# Shaping a nanobody against a gliding motility-associated domain

The surface this nanobody covers is a face of β-strands and an adjoining loop, with aromatic side chains among polar and charged ones. It belongs to a gliding motility-associated C-terminal domain-containing protein from Flavobacteriaceae.

Target sequence: MGCIIQRGISPNNDGENDSFDLSAYDVRRLVIFNRYGTEVYSRNNYVNEWFGQDSSGNELTDATYFYVITTNDGKEITGWIYVNR

Starting nanobody: QVQLQESGGGLVQAGGSLRLSCAASGRTFRLLAAGWFRQAPGKEREFVAAISWSDGSTYDADSVKGRFAISRDNAKNTVYLQMNSLKPEDTAVYYCAAVVIDLLGSPDNIRYYWGQGTQVTVSS

Predicted complex (target, then binder):
């Protein structure tokens, strides 16, 4: 299991840092909040498909977002990630 | 259910300092993160600072970086905001916010709670 989580993604379709890569974890749930405390994205059994979009598929603004990760082995990991296109 | 109680607000002269506190209480829960937001009259609520409960890492808004410091006391489920070098533009209602897991309900039941706010007024 990896110890480092990205501090940012750059979803500009250049093949680098386009998605939030949690492949080192067995993620049960990912939740993303904006800086106003609003949940903007969530996914059970996350498979690296967050490119800075909301739950409707619309692009989120360039900003820092707060994430909550729960894993199948019972860990909770929180932090913030910057979306920059 | 979790309640957040802010304290430490008040009136202070420019250049002064205040320390805000926010204590989380309730039934069985685990804090995941906590932070501070503020809202001045006629403006949108804005992010100030946040701290992760798992590793204590912090994030500060640029407008307060170097002047405000967020910290925590894990044993008391309490987050603090030390505000130094206060300016009149820091005048706002300051809200505590927290992200928790409710351990008595669904184990994936992640909730966002807000406090009622505490007024900070900075006079010139």
């Amino acid at each position: 299991m990896g110890c480092i989580i990205q501090r940012g993604i750059s979803p500009n379709n250049d093949g680098e840092n386009d998605s939030f890569d949690l492949s080192a974890y067995d993620v049960r749930r990912l939740v993303i909040f904006n800086r106003y405390g609003t949940e903007v994205y969530s996914r059970n059994n996350y498979v690296n498909e967050w490119f800075g979009q909301d739950s409707s598929g619309n692009e989120l603004t360039d900003a820092t977002y707060f994430y909550v990760i729960t894993t199948n082995d019972g860990k909770e990991i929180t932090g913030w990630i910057y979306v920059n296109r | 259910q979790v309640q957040l109680q802010e304290s430490g607000g008040g009136l202070v002269q420019a250049g002064g300092s205040l320390r805000l506190s926010c204590a989380a209480s309730g039934r069985t829960f685990r804090l995941l993160a906590a932070g501070w937001f503020r809202q001045a009259p006629g403006k949108e609520r804005e992010f100030v600072a946040a701290i992760s409960w798992s590793d204590g890492s912090t994030y500060d808004a640029d407008s307060v970086k170097g002047r405000f410091a967020i910290s925590r006391d894990n044993a008391k489920n309490t987050v603090y905001l030390q505000m130094n070098s206060l300016k009149p533009e820091d005048t706002a209602v300051y809200y505590c916010a927290a992200v928790v897991i409710d351990l008595l309900g669904s184990p994936d039941n992640i909730r966002y709670y807000w406090g009622q706010g505490t007024q900070v007024t900075v006079s010139s």

All structures and outcomes here are computed, and none has been tested by experiment. Residues are numbered sequentially along each chain, not by an antibody scheme. Each round makes replacements in the baseline, the best nanobody so far.

## Round 1: S52M

With S52M in CDR2, computed binding goes down. The binder's serine hydrogen-bonds to target T78, whereas the methionine variant has no reliable pose to inspect. Losing the hydroxyl or adding bulk could be responsible. The baseline stands.

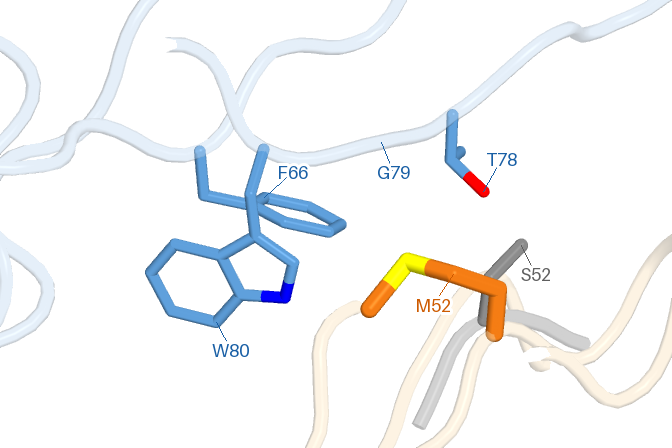
S52M near target F66, T78, G79 and W80, with the old side chain gray, the new one orange and target residues blue. In every panel, a dashed line is a polar contact in that particular model; the description keeps to bonds found in a majority of the models.

## Round 2: Y112W

Y112W in CDR3 sends computed binding up. Tyrosine rests against target F33 and G37; tryptophan keeps these partners and also reaches F66. Its larger ring system probably covers this aromatic patch more fully. W112 joins the baseline.

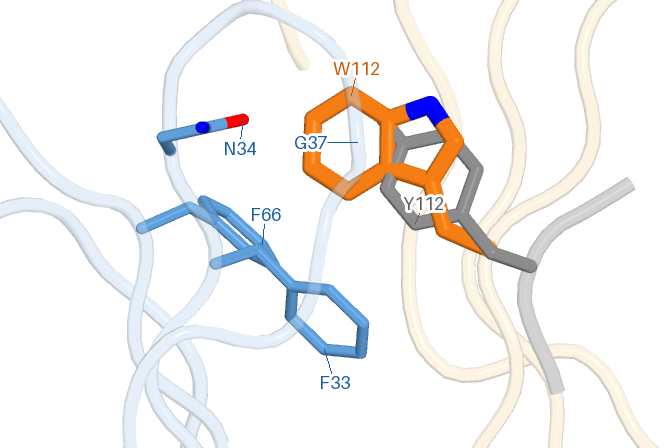
Y112W with target F33, N34, G37 and F66.

## Round 3: A33Q+Y59M

Computed binding goes up with A33Q+Y59M. In CDR1, alanine touches target F66 and T78, while glutamine lies against T78 and W80 and hydrogen-bonds to the G79 backbone. In CDR2, methionine preserves tyrosine's contact with target W80. Binder L32 also gains a backbone hydrogen bond to T78. Better anchoring along this strand may explain the gain, though neither replacement is tested alone. Both are carried forward.

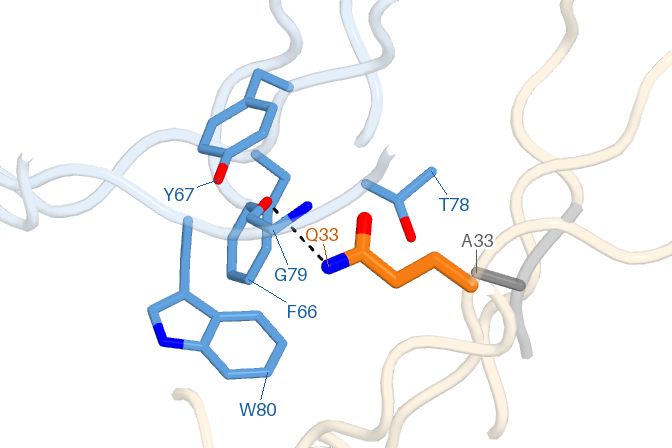
A33Q with target F66, Y67, T78, G79 and W80.

## Round 4: S52T+D108Q

S52T+D108Q brings computed binding down. Binder S52 hydrogen-bonds to the backbone and side chain of target T78 and leans on W80, but threonine only grazes T78. In CDR3, neutral glutamine stays against target R29 yet gives up aspartate's salt bridge to R28. Binder L32, Q33 and S54 lose hydrogen bonds too. Either replacement could be costly, and neither is kept.

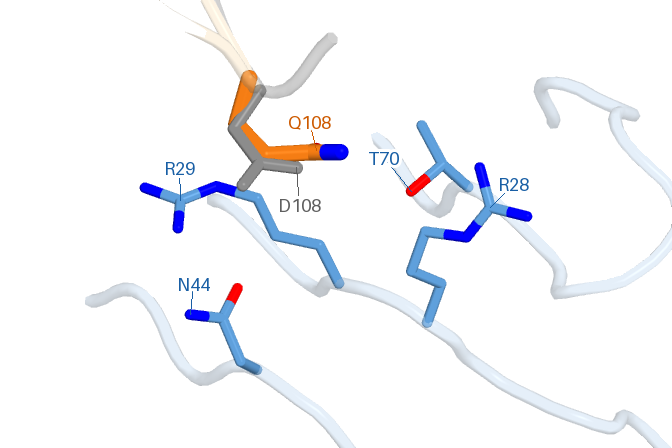
D108Q with target R28, R29, N44 and T70.

## Round 5: L32D+R111Q

For L32D+R111Q, computed binding goes down sharply, and the model finds no trustworthy pose. In the baseline, CDR1's L32 sits against target V68 and E76, while CDR3's R111 merely brushes target F33. Aspartate would remove nonpolar packing and put a negative charge beside E76, making it the likelier, though unproven, cause. The pair is discarded.

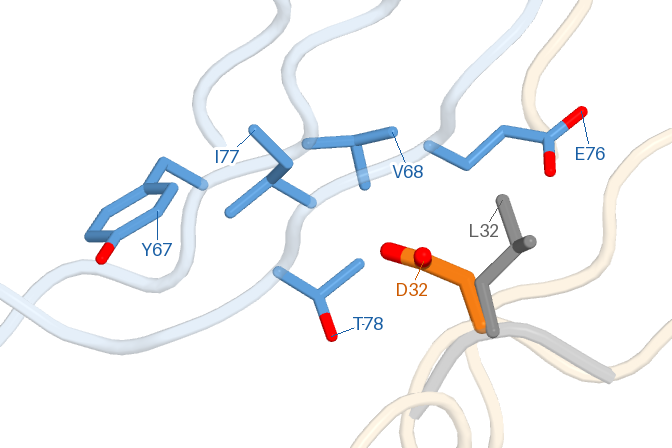
L32D laid onto the earlier design's pose, with target Y67, V68, E76, I77 and T78.

## Round 6: Q33I+W112F

Q33I+W112F drives computed binding far down. Isoleucine keeps contact with target T78 but loses glutamine's packing against W80 and hydrogen bond to G79. Phenylalanine still meets target F33 and G37 but falls short of F66, which binder F37 also leaves. Both sites are less engaged, so the loss cannot be assigned to either. The baseline is unchanged.

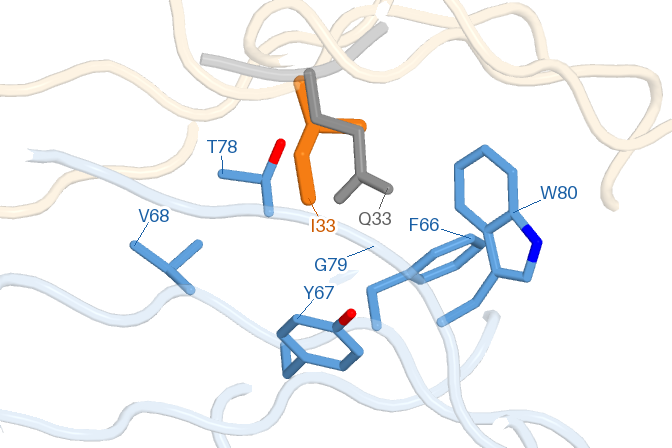
Q33I with target F66, Y67, V68, T78, G79 and W80.

## Round 7: S52A+R111M

Computed binding goes down under S52A+R111M. Alanine has no hydroxyl and makes none of serine's hydrogen bonds to target T78; neighboring binder S54 loses its bond to that backbone too. M111 finds no lasting contact, but the arginine had little to lose, which suggests that position 52 matters more. Neither replacement is retained.

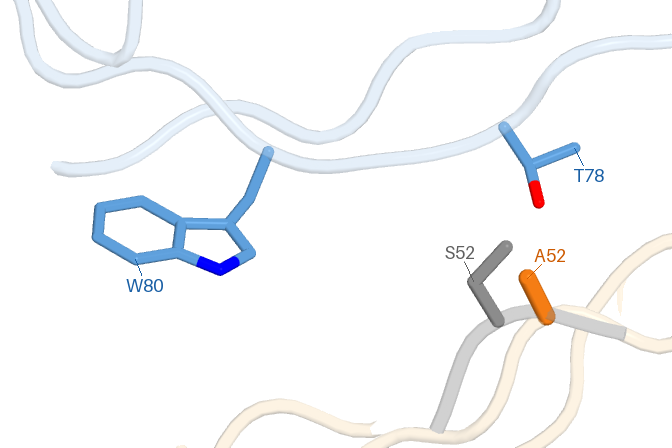
S52A with target T78 and W80.

## Round 8: V99I+W112F

The CDR3 pair V99I+W112F takes computed binding down. Isoleucine settles against target F33 and V68, which valine hardly reaches. Phenylalanine, however, again lacks tryptophan's contact with target F66, and binder Q33 loses contact with T78. The extra packing apparently fails to compensate, and the baseline holds.

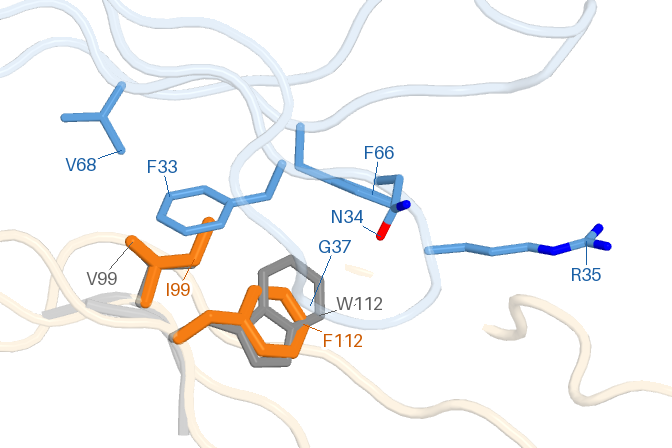
V99I and W112F with target F33, N34, R35, G37, F66 and V68.

## Round 9: S54L+I101L

With S54L+I101L, computed binding goes down. In CDR2, S54 touches target I77 and hydrogen-bonds to the T78 backbone; leucine lies against E76 instead. Binder S52 also loses its hold on the T78 backbone and W80. CDR3's position 101 only skims target E76 with either side chain, so the disturbance in CDR2 is the more plausible cause. Both are dropped.

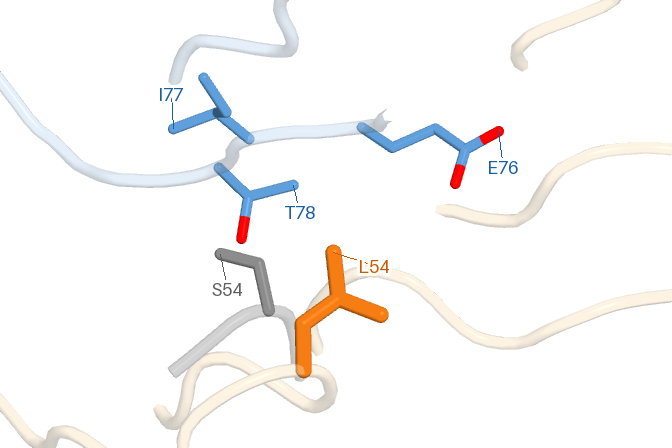
S54L with target E76, I77 and T78.

## Round 10: Q33I+I101R

Q33I+I101R moves computed binding up. Where I101 scarcely meets target E76, arginine lies against it, forms a salt bridge with it and hydrogen-bonds to T70. I33 gives up target G79 and W80, keeps T78 and gains F66, a contact absent in round 6. Binder W112 also picks up target R35.

Charge pairing is an attractive explanation, but the replacements are not separated. Q33I has now appeared in both a loss and a gain, so an outcome for a pair is no verdict on each member. Both enter the baseline.

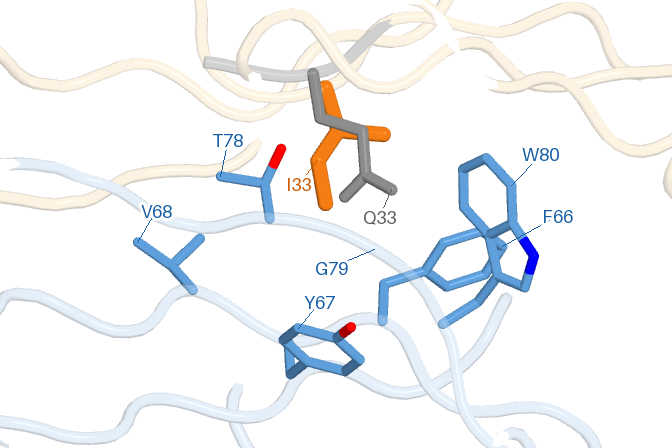
Q33I with target F66, Y67, V68, T78, G79 and W80.

## Round 11: S57A+T58N

Computed binding goes down with S57A+T58N in CDR2. Both positions lie at the fringe of target W80 before and after, and nearby binder M59 loses contact with target T64. These small differences do not clearly explain the result. The baseline stays.

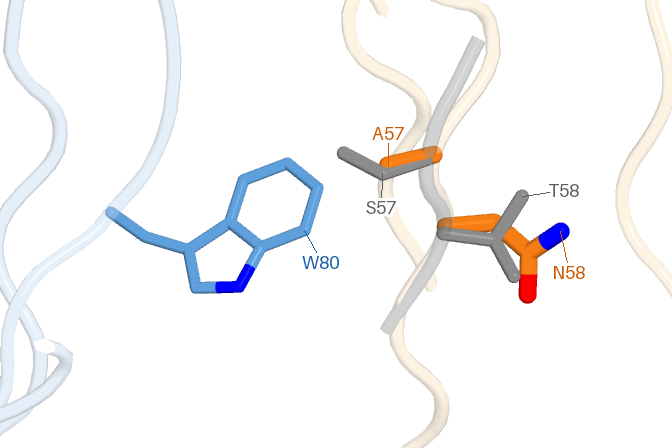
S57A and T58N with target W80.

## Round 12: S57V+D108G

S57V+D108G pushes computed binding down. Valine makes fuller contact with target W80 than serine does, but glycine abandons both the salt bridge to target R28 and the contact with R29. As in round 4, the loss may reflect removal of a negative charge beside these arginines. The pair is set aside.

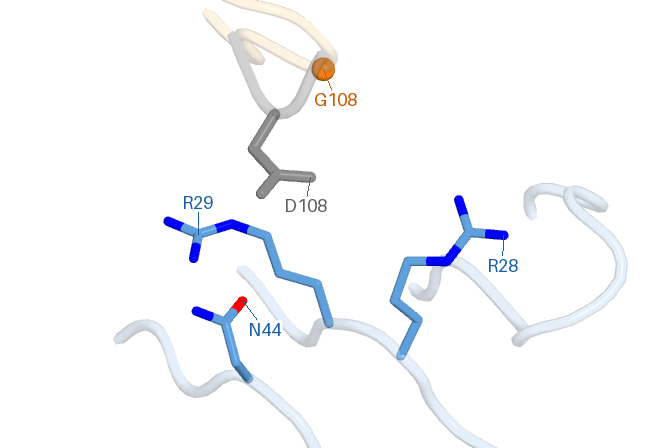
D108G with target R28, R29 and N44.

## Round 13: S52T+R111S

Under S52T+R111S, computed binding goes down. Threonine touches target W80 but lacks serine's hydrogen bonds to T78, and binder S54 loses its hold on I77 and the T78 backbone. Position 111 remains marginal to target F33. A hydroxyl alone seems insufficient at 52, perhaps because threonine's methyl group hinders its placement. Neither replacement survives.

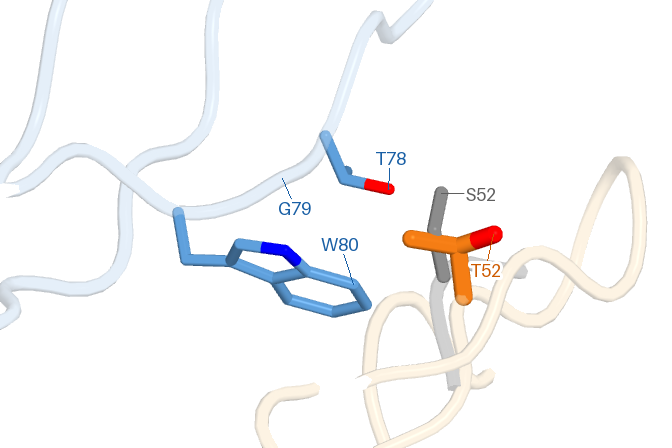
S52T with target T78, G79 and W80.

## Round 14: L32Y

L32Y sends computed binding down. Tyrosine preserves leucine's contacts with target V68, E76 and T78 and even adds a hydrogen bond to E76. Meanwhile, binder R101 no longer packs against E76, so the ring may crowd its neighbor. An added hydrogen bond need not improve an interface, and L32 remains.

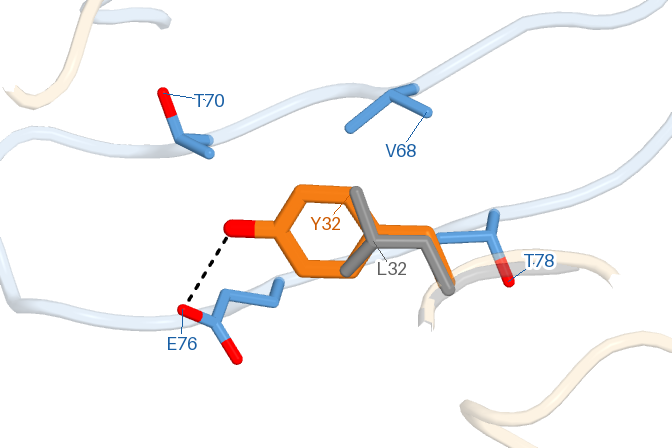
L32Y with target V68, T70, E76 and T78.

## Round 15: S54L

With S54L alone, computed binding goes down steeply. Leucine again shifts to target E76, forfeiting serine's contact with I77 and hydrogen bonds to T78. Binder S52 loses its bond to the T78 backbone as well. This isolates the replacement suspected in round 9 and suggests that the serines support each other. S54 stays.

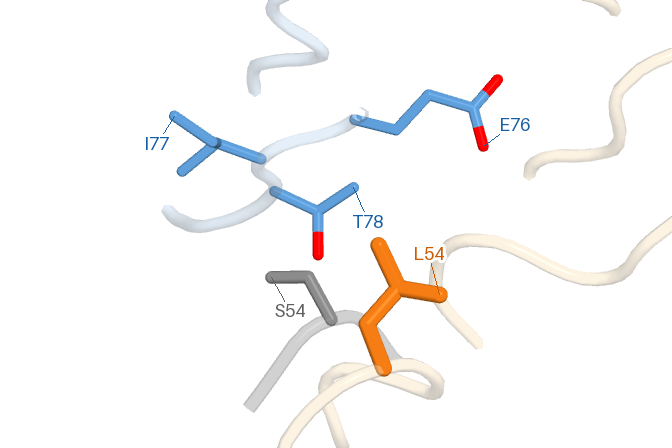
S54L with target E76, I77 and T78.

## Round 16: L32M+I51L

L32M+I51L leaves computed binding about level. Methionine reproduces leucine's packing against target V68, E76 and T78 and keeps the backbone hydrogen bond to T78. In CDR2, position 51 barely reaches target W80 either way. These conservative replacements appear tolerated, but the baseline is retained.

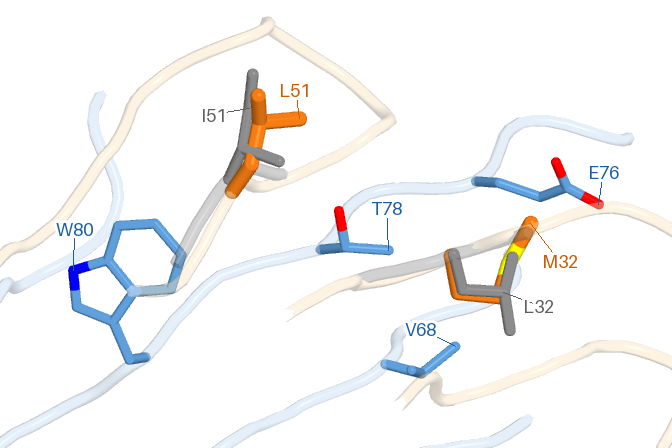
L32M and I51L with target V68, E76, T78 and W80.

## What this target wants from a binder

The best design comes from round 10 and differs from the start by A33I+Y59M+I101R+Y112W. Its predicted binding is far better, and its interface is modelled with confidence.

Final nanobody: QVQLQESGGGLVQAGGSLRLSCAASGRTFRLLIAGWFRQAPGKEREFVAAISWSDGSTMDADSVKGRFAISRDNAKNTVYLQMNSLKPEDTAVYYCAAVVRDLLGSPDNIRWYWGQGTQVTVSS

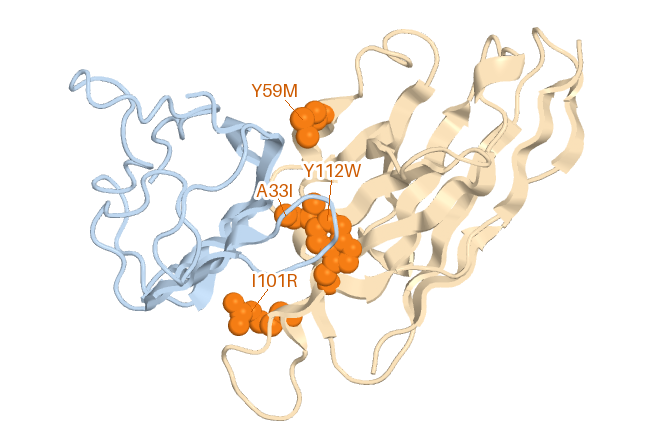
The final complex, with the target pale blue, the binder pale orange and side chains that differ from the start as orange spheres.

The predictions favor broad nonpolar coverage of target F33, F66 and V68. Tryptophan at binder 112, the only gain isolated by a single replacement, spans F33 and F66. Leucine or methionine suits position 32 beside V68. I33 against F66 and M59 against W80 belong to the favored design, though their individual value is unresolved.

Along target T78, the predictions favor small hydrogen-bonding serines at binder 52 and 54, together with the backbone bond from position 32. They also favor complementary charges: binder R30 and R101 at target E76, and binder D108 at target R28, although R30 is never varied and 101 and 108 change only in pairs.

The replacements to avoid, on these predictions, are any of those tried at 52, leucine at 54 and tyrosine at 32. Evidence from pairs also argues against aspartate at 32, phenylalanine at 112 and removing the charge at 108.